Tuning a minibinder against a Vibrio DUF3081 protein

The target is a DUF3081 domain-containing protein from Vibrio, and the sequence used here may represent just one domain of it. Every structure and binding outcome below is a prediction from modeled complexes, and none has been measured.

Target sequence: MRKHRLVTRDFLRIFDLVSTQGTNTEGVRELSGIRAWNDYDGYTCWLSYKDLDVTLMFHGNLEVRCEHDDTMNEFYALCESMSLVDSSAE

The starting design is a helical minibinder of 89 residues: VSIFSPERLRELRRLARRIIDQYADEIERRLDEGGIKAAEDFVRNIHRYAKDDPEVKEVRKNPTILALFMLILDQVLMEFIREYRRRRQ

Predicted structure:
């Protein structure tokens, strides 16, 4: 089991930003190396960053796959720098 | 406005409950025949049986709002199932 600290609210904030601000290539949005897409009929959402893949399932569970812990740490640092996981008042 | 505003969450939950109530008989039938998985499979196909519903159409315009709605819909479905099973005992 891959340890991670991403919660569903954070996933959706990241997904929303990438989906609305990212560059669209054949239905996949990309912002700062983070890719986002969703299933047409299945209501599944994906985020990817390098070898990190995060899947939000219909029932609300996050499935995280990542081969290298350094990628996971890079991803969290990137999201923090974009204020997606720390939304204190600006 | 935040995608998680109290107003948005309340409206999504109200819509989810309305959909579950509207299709309660079919959900109960599928639950009896195939368990929770069958009931969830039915609800996942909301776009097929509620495609003309203006509130559902509005939610589907934003993929993030749709994802949030589907999470809430699953929560409401589980509450409905617990209530249904309790009534049968």
């Amino acid at each position: 089991m891959r340890k991670h600290r991403l919660v569903t609210r954070d996933f959706l904030r990241i997904f929303d930003l990438v989906s609305t601000q990212g560059t669209n290539t054949e239905g996949v949005r990309e912002l700062s190396g983070i890719r986002a897409w969703n299933d047409y009929d299945g209501y599944t959402c994906w985020l990817s960053y390098k070898d990190l893949d995060v899947t939000l399932m219909f029932h609300g569970n996050l499935e995280v796959r990542c081969e290298h812990d350094d990628t996971m740490n890079e991803f969290y640092a990137l999201c923090e720098s974009m204020s997606l996981v720390d939304s204190s008042a600006e | 406005v935040s995608i998680f505003s109290p107003e948005r969450l309340r409206e999504l939950r109200r819509l989810a409950r309305r959909i579950i109530d509207q299709y309660a008989d079919e959900i109960e039938r599928r639950l009896d025949e195939g368990g929770i998985k069958a009931a969830e499979d039915f609800v996942r196909n909301i776009h097929r049986y509620a495609k003309d519903d203006p509130e559902v159409k509005e939610v589907r315009k934003n993929p993030t709002i749709l994802a949030l709605f589907m999470l809430i819909l699953d929560q409401v479905l589980m509450e409905f199932i617990r209530e249904y099973r309790r009534r049968r005992q």

In the model, three parts of the binder meet the target. The loop at its N-terminus lays Ile3 and Phe4 against a target helix, Ile3 on Leu12 and Asp16, and Phe4 on Arg9, Leu12 and Arg13. From the binder's second helix, Glu40 and Arg44 rest on the target's Phe58, a strand residue, while His47 reaches a target loop, touching Asp41 and hydrogen bonding to Tyr43.

The binder's fourth helix spans these regions. Its Pro63 sits on the target's Phe15, and its Thr64 touches Leu12 and hydrogen bonds to Asp16. Further along, Leu66 meets the target's Tyr43, Met70 meets Tyr43 and Phe58, and Asp74 meets Phe58 and His59. Each trial makes one or more replacements in the current lead, which at first is this design, and is judged against it.

Trial 1. Ile3Tyr and Arg60Glu together come out behind in the prediction. Ile3 had rested on the target's Leu12 and Asp16, while Arg60, in the binder's third helix, only grazed the target's Tyr40. The variant has no reliable pose from which to read new contacts. A broad aromatic ring may fit poorly at position 3, or glutamate may be unwelcome near the target's acidic loop, but the two effects cannot be separated.

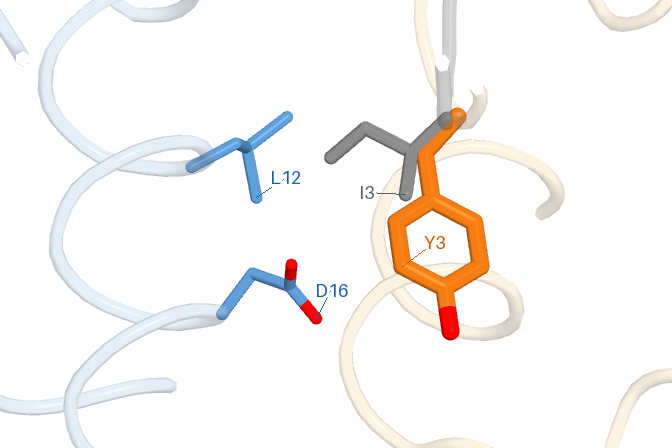
Ile3Tyr beside the target's Leu12 and Asp16, with the old side chain in gray, the new one in orange and target residues in blue. Only one of the repeated predictions is pictured each time, with dashes for its possible hydrogen bonds; the text follows the consensus of the predictions, so the two can differ.

Trial 2. With Leu71Tyr, predicted binding is reduced. This leucine on the fourth helix lightly brushes several target residues: Thr8, Leu12 and the stretch from Met57 to Gly60. With tyrosine, the model cannot place the binder with confidence. Light contact does not always mean spare room, and a position with so many neighbors may be too enclosed for a rigid ring with a hydroxyl at its tip.

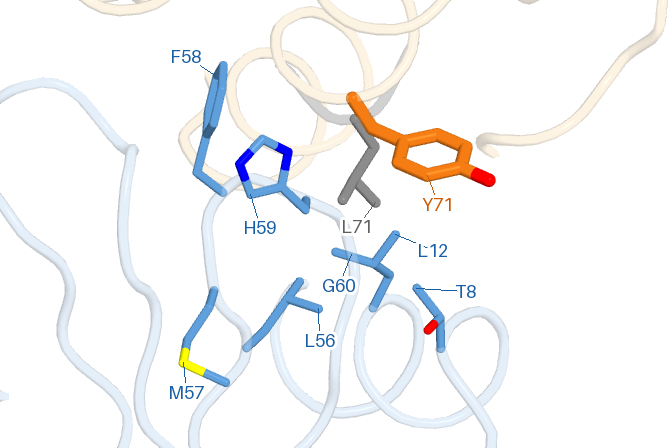
Leu71Tyr among the target's Thr8, Leu12 and Leu56 through Gly60.

Trial 3. Ile3Arg is disfavored by the calculation. An arginine could in principle pair with the target's Asp16, which the isoleucine touches, but no dependable pose emerges to show it. The replacement also takes a compact hydrocarbon away from the target's Leu12 and puts a positive charge on a helix already carrying Arg9 and Arg13. Either could outweigh a possible salt bridge.

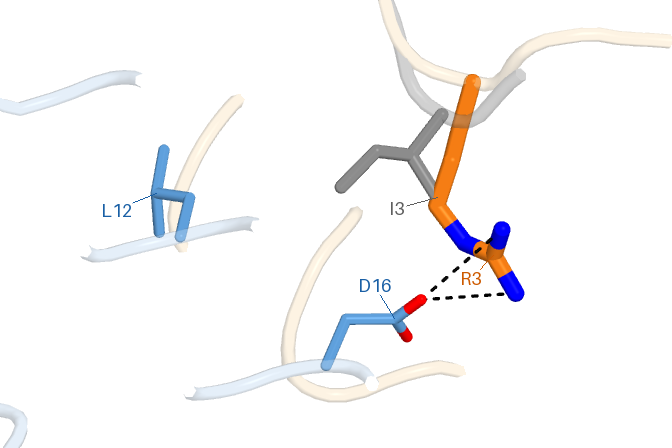
Ile3Arg near the target's Leu12 and Asp16.

Trial 4. Pro63Ile is expected to give a weaker binder. Proline sits against the target's Phe15, and isoleucine keeps that contact while also reaching Asn38, so the contacts do not explain the loss. Proline is well suited to the first turn of a helix, and its fixed backbone may help set up the start of the binder's fourth.

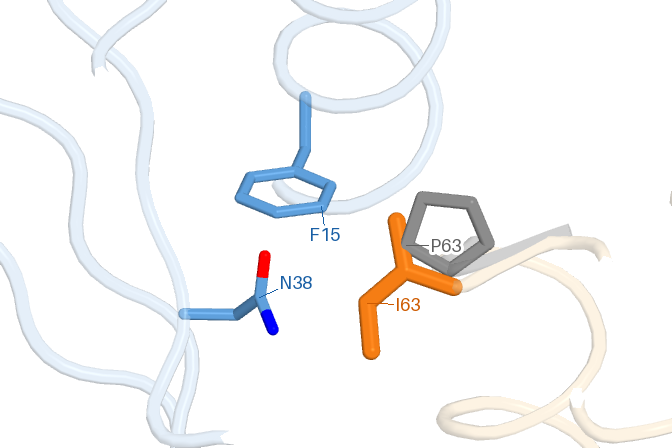
Pro63Ile next to the target's Phe15 and Asn38.

Trial 5. Ile3Leu with Met70Ile comes out ahead in the prediction, and the pair is carried forward as the current lead. Leu3 keeps the contact with the target's Leu12 but no longer leans on Asp16. Ile70 covers the target's Tyr43 and Phe58, as methionine did. Elsewhere, the binder's Ala67 settles against Tyr43, and its His47 loses contact with the target's Asp41.

Both replacements keep hydrophobic side chains on hydrophobic surfaces. Leucine may suit the target's Leu12 better, or the less flexible isoleucine may sit more firmly on the two rings. Since they arrive together, neither can take the credit.

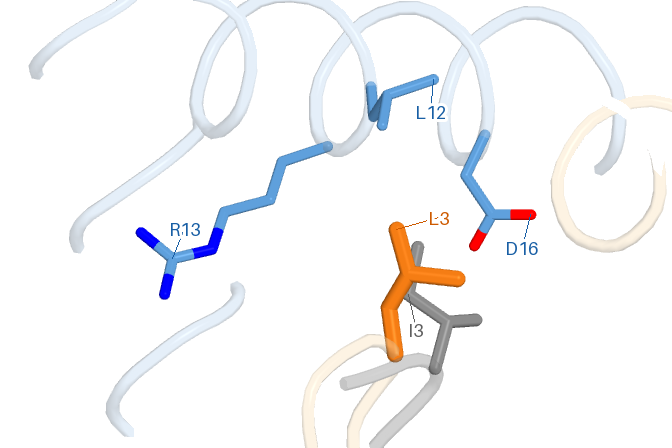
Ile3Leu alongside the target's Leu12, Arg13 and Asp16.

Trial 6. Ala67Ser makes the design far less likely to bind, by the model. In the current lead, the alanine's methyl group lies against the target's Tyr43, and with serine the complex has no trustworthy pose. Serine adds just one oxygen, but a hydroxyl is costly to bury without a hydrogen bond partner, and serine supports a helix less well than alanine. This position seems to need something small and nonpolar.

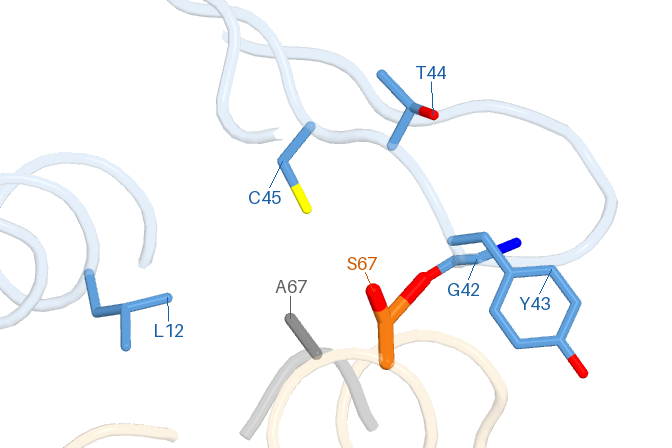
Ala67Ser with the target's Leu12 and Gly42 through Cys45.

Trial 7. Phe4Tyr and Arg48Glu, made together, fall far behind in the prediction. Phe4 had lain on the target's Arg9 and Leu12, and Arg48, on the second helix, had skimmed the target's Tyr40 and Asp41. The variant's placement is too uncertain to give contacts. One replacement adds a polar group to a packed ring, and the other puts a negative charge near an aspartate, so this trial alone cannot assign blame.

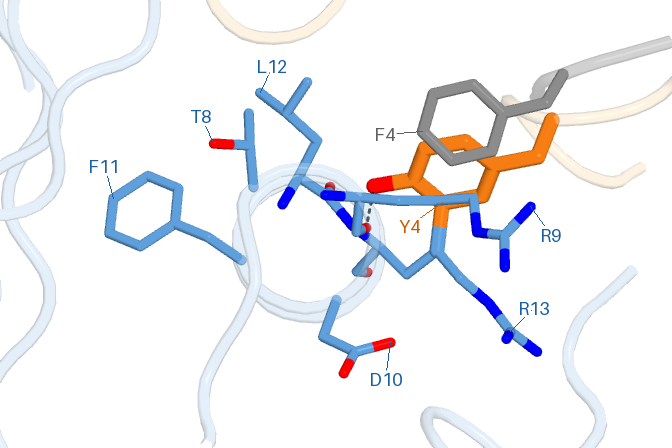
Phe4Tyr against the target's helix from Thr8 to Arg13.

Trial 8. For Ile65Val, predicted binding is sharply reduced. Neither residue makes a lasting contact with the target, so the interface offers no direct explanation. Position 65 lies between the binder's Thr64 and Leu66, which both touch the target, and losing one carbon there might loosen the internal packing that holds them in place.

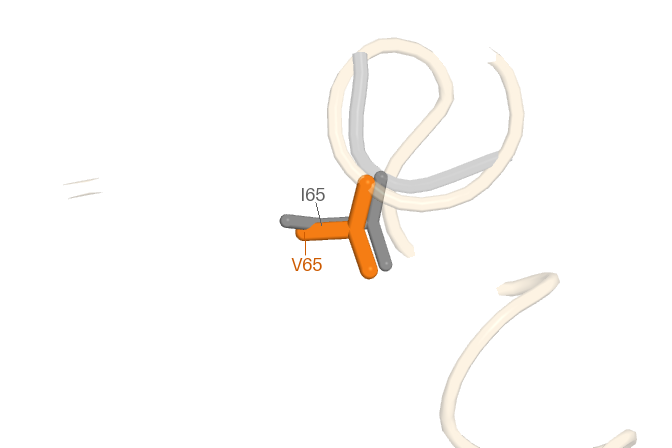
Ile65Val, with no target residue close enough to be drawn.

Trial 9. The calculation strongly disfavors Phe4Val combined with Arg44Ala. Phe4 had covered the target's Arg9 and Leu12, and Arg44 had lain along the target's Phe58. The model finds no convincing pose once both are shortened. Removing large side chains from two separate patches probably leaves too little surface in contact, though the share due to each is unknown.

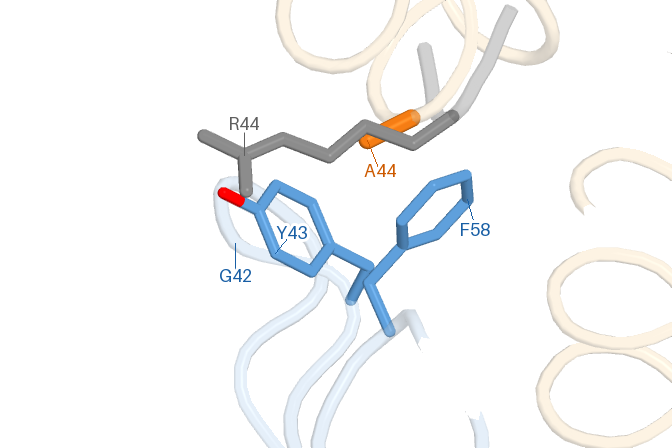
Arg44Ala near the target's Gly42, Tyr43 and Phe58.

Trial 10. His47Arg comes out behind in the prediction. In the current lead, the histidine only just reaches the target's Tyr40, whereas arginine lies against the target's Asp41 and forms a salt bridge with it. The binder's Arg44 also gains a contact with the target's Tyr43, but Ala67 loses its own. An exposed salt bridge is often worth little, because water already satisfies both charges, and this one may not repay the accompanying shift in pose.

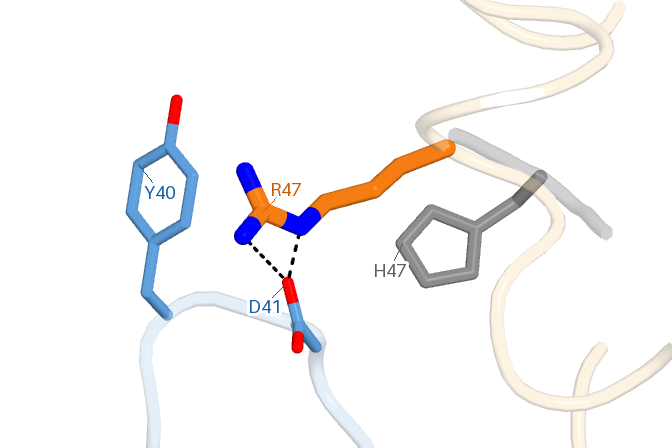
His47Arg by the target's Tyr40 and Asp41, with the old binder laid onto the new pose.

Trial 11. Phe4Tyr on its own is expected to make a much weaker binder. Where phenylalanine rested on the target's Arg9 and Leu12, tyrosine again yields no reliable pose. The added hydroxyl is therefore enough for a large predicted loss, perhaps because the ring's tip has neither room nor a polar partner. This could account for trial 7, and it leaves the effect of Arg48Glu unknown.

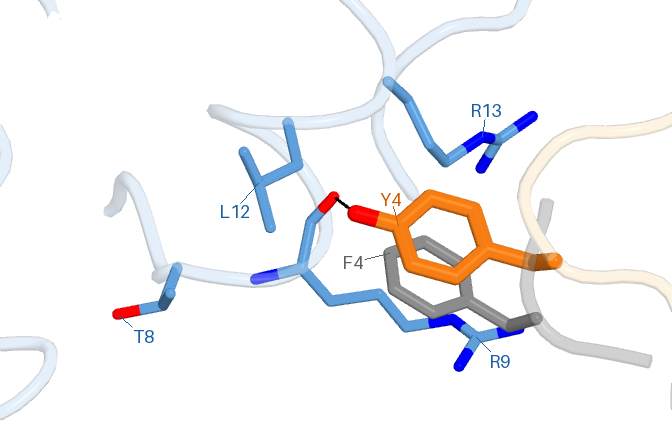
Phe4Tyr among the target's Thr8, Arg9, Leu12 and Arg13.

Trial 12. With Asp74Ser, predicted binding is improved, and the variant becomes the current lead. Aspartate and serine both touch the target's Phe58 from the fourth helix, and the only other change is that the binder's Ala67 slips off the target's Tyr43. The gain may come from chemistry: a carboxylate pressed against an aromatic ring gives up water and gets little back, whereas a small neutral side chain is cheaper to cover.

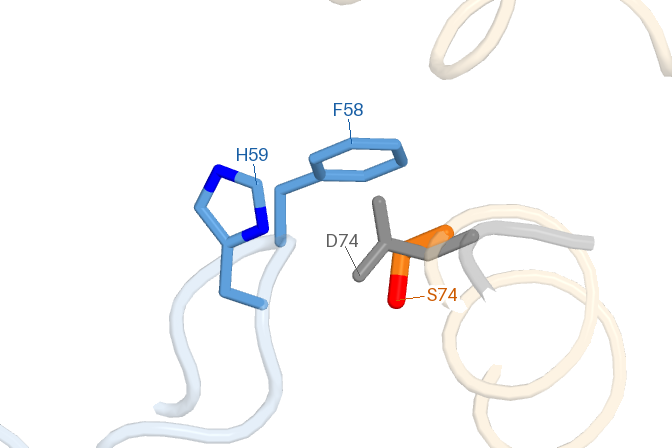
Asp74Ser beside the target's Phe58 and His59.

Trial 13. Arg44Lys is far less likely to bind, by the model. In the current lead, Arg44 lies against the target's Gly42 and Phe58 and hydrogen bonds to the Gly42 backbone. Lysine keeps only the Phe58 contact, and the binder's Thr64 also comes away from the target's Leu12. The charge is the same, so the loss probably reflects arginine's greater reach and its flat group of hydrogen bond donors, which can serve loop and strand at once.

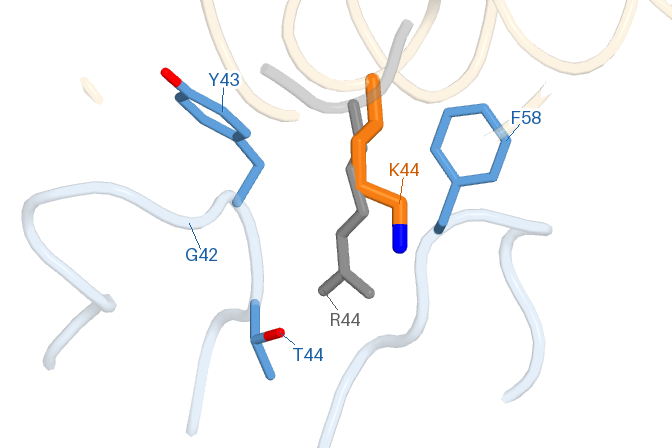
Arg44Lys with the target's Gly42, Tyr43, Thr44 and Phe58.

Trial 14. Leu66Asn drops far behind in the prediction. Leucine nestles against the target's Tyr40 and Tyr43, while asparagine merely brushes Asp41 and Gly42. The binder gains backbone hydrogen bonds from its Arg60 to the target's Asp41 and from its Ser74 to Phe58, and its His47 now touches Asp41. However, its Arg48 loses a salt bridge to Asp41, and Thr64 leaves the target's Leu12. The new polar contacts apparently cannot make up for hydrophobic cover on the two tyrosines.

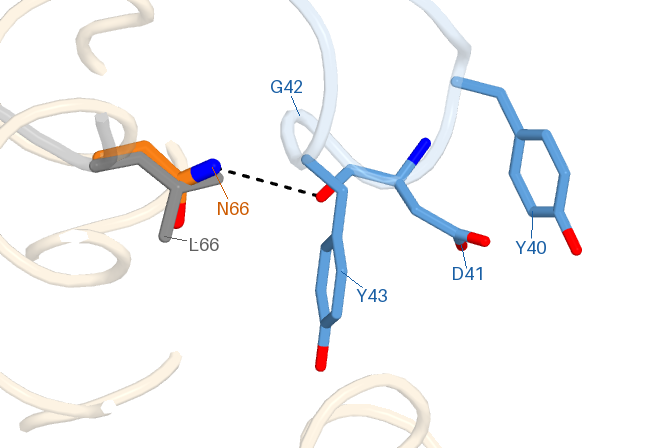
Leu66Asn at the target's loop of Tyr40, Asp41, Gly42 and Tyr43.

Trial 15. Glu7Arg leaves predicted binding essentially unchanged, and it is not carried forward. This position on the binder's first helix has no persistent contact with the target as either residue. Tolerance of a full charge reversal suggests that the side chain faces solvent.

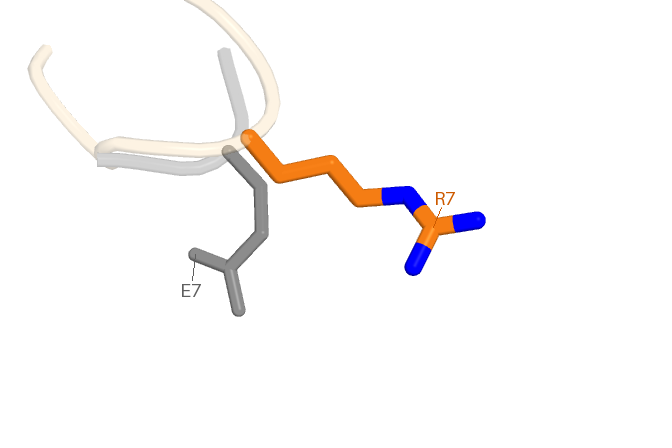
Glu7Arg, with no target residue near enough to appear.

Trial 16. Arg44Lys and Leu66Asn in combination are heavily disfavored by the calculation. Lys44 stays on the target's Phe58 and makes a backbone hydrogen bond with Tyr43, but the arginine's hold on Gly42 is gone. Asn66 again leaves the target's two tyrosines and only skims Asp41 and Gly42. The binder's Arg60 bonds to the target's Asp41 backbone, and its Thr64 loses the target's Leu12. Each replacement fared badly alone, and neither rescues the other.

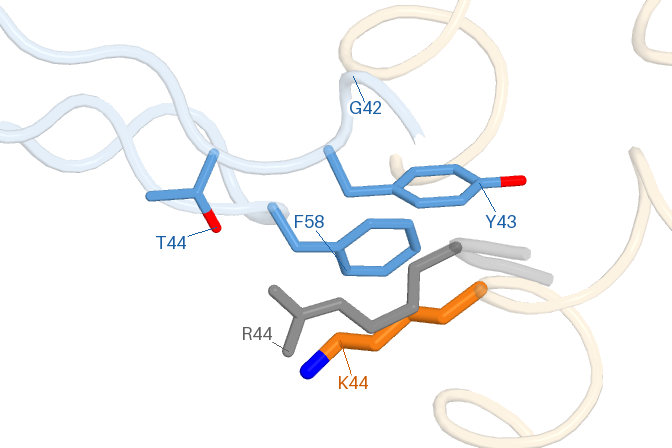
Arg44Lys near the target's Gly42 through Thr44 and Phe58.

Trial 17. Gln75Glu is expected to give a stronger binder, and it becomes the current lead. Neither glutamine nor glutamate holds a steady contact with the target, although the neighboring Ser74 now touches the target's His59. The effect looks indirect. The new charge might steady the fourth helix or be drawn toward basic target residues from a distance, but the contacts do not establish either.

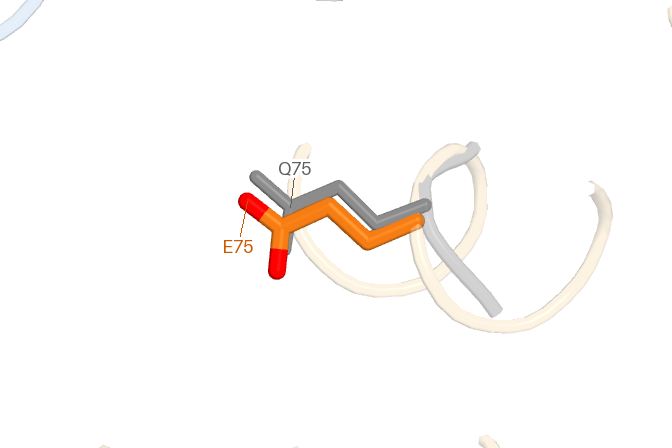
Gln75Glu, with no target residue within drawing range.

The best design overall carries Ile3Leu, Met70Ile, Asp74Ser and Gln75Glu. It comes out far ahead of the start in the prediction, and its interface is modeled with confidence.

Final sequence: VSLFSPERLRELRRLARRIIDQYADEIERRLDEGGIKAAEDFVRNIHRYAKDDPEVKEVRKNPTILALFILILSEVLMEFIREYRRRRQ

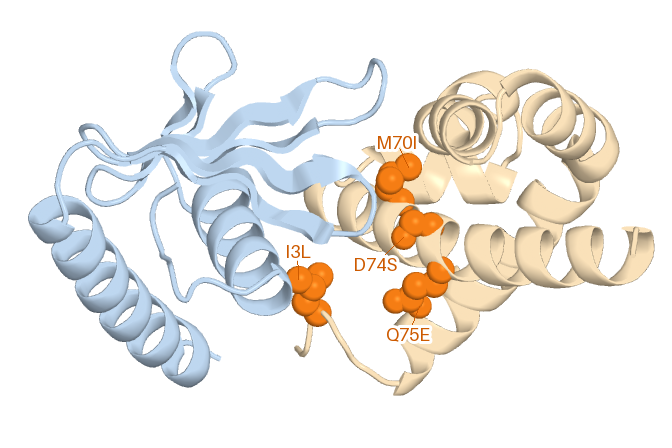
The whole final complex, with the target in pale blue, the binder in pale orange and the side chains that differ from the start as orange spheres.

So what does this target want? On its helix, the predictions favor nonpolar binder side chains: leucine at position 3 on Leu12, and phenylalanine at position 4 across Arg9, Leu12 and Arg13. Proline is preferred over isoleucine at position 63, against Phe15. The binder's Thr64 hydrogen bonds to Asp16, though it was never varied.

Over the target's Tyr40, Tyr43 and Phe58, the predictions favor a hydrophobic face on the binder's fourth helix, with Leu66, Ala67 and Ile70, followed by a small neutral residue at 74 and glutamate at 75. The second helix supplies polar contacts. Arginine is favored at 44, where it links the target's Gly42 backbone to Phe58. In the final model, the binder's His47 bonds to the target's Tyr40 backbone, its Arg48 pairs with Asp41, and its Glu40 bonds to His59.

The calculations argue against adding a hydroxyl at binder position 4 or 67, tyrosine at 71, asparagine at 66, arginine at 3 or 47, and lysine at 44. They also disfavor trimming Ile65, even though it makes no steady target contact. Overall, they favor keeping the target's hydrophobic patches covered, and an extra salt bridge or hydrogen bond is no guarantee of better predicted binding.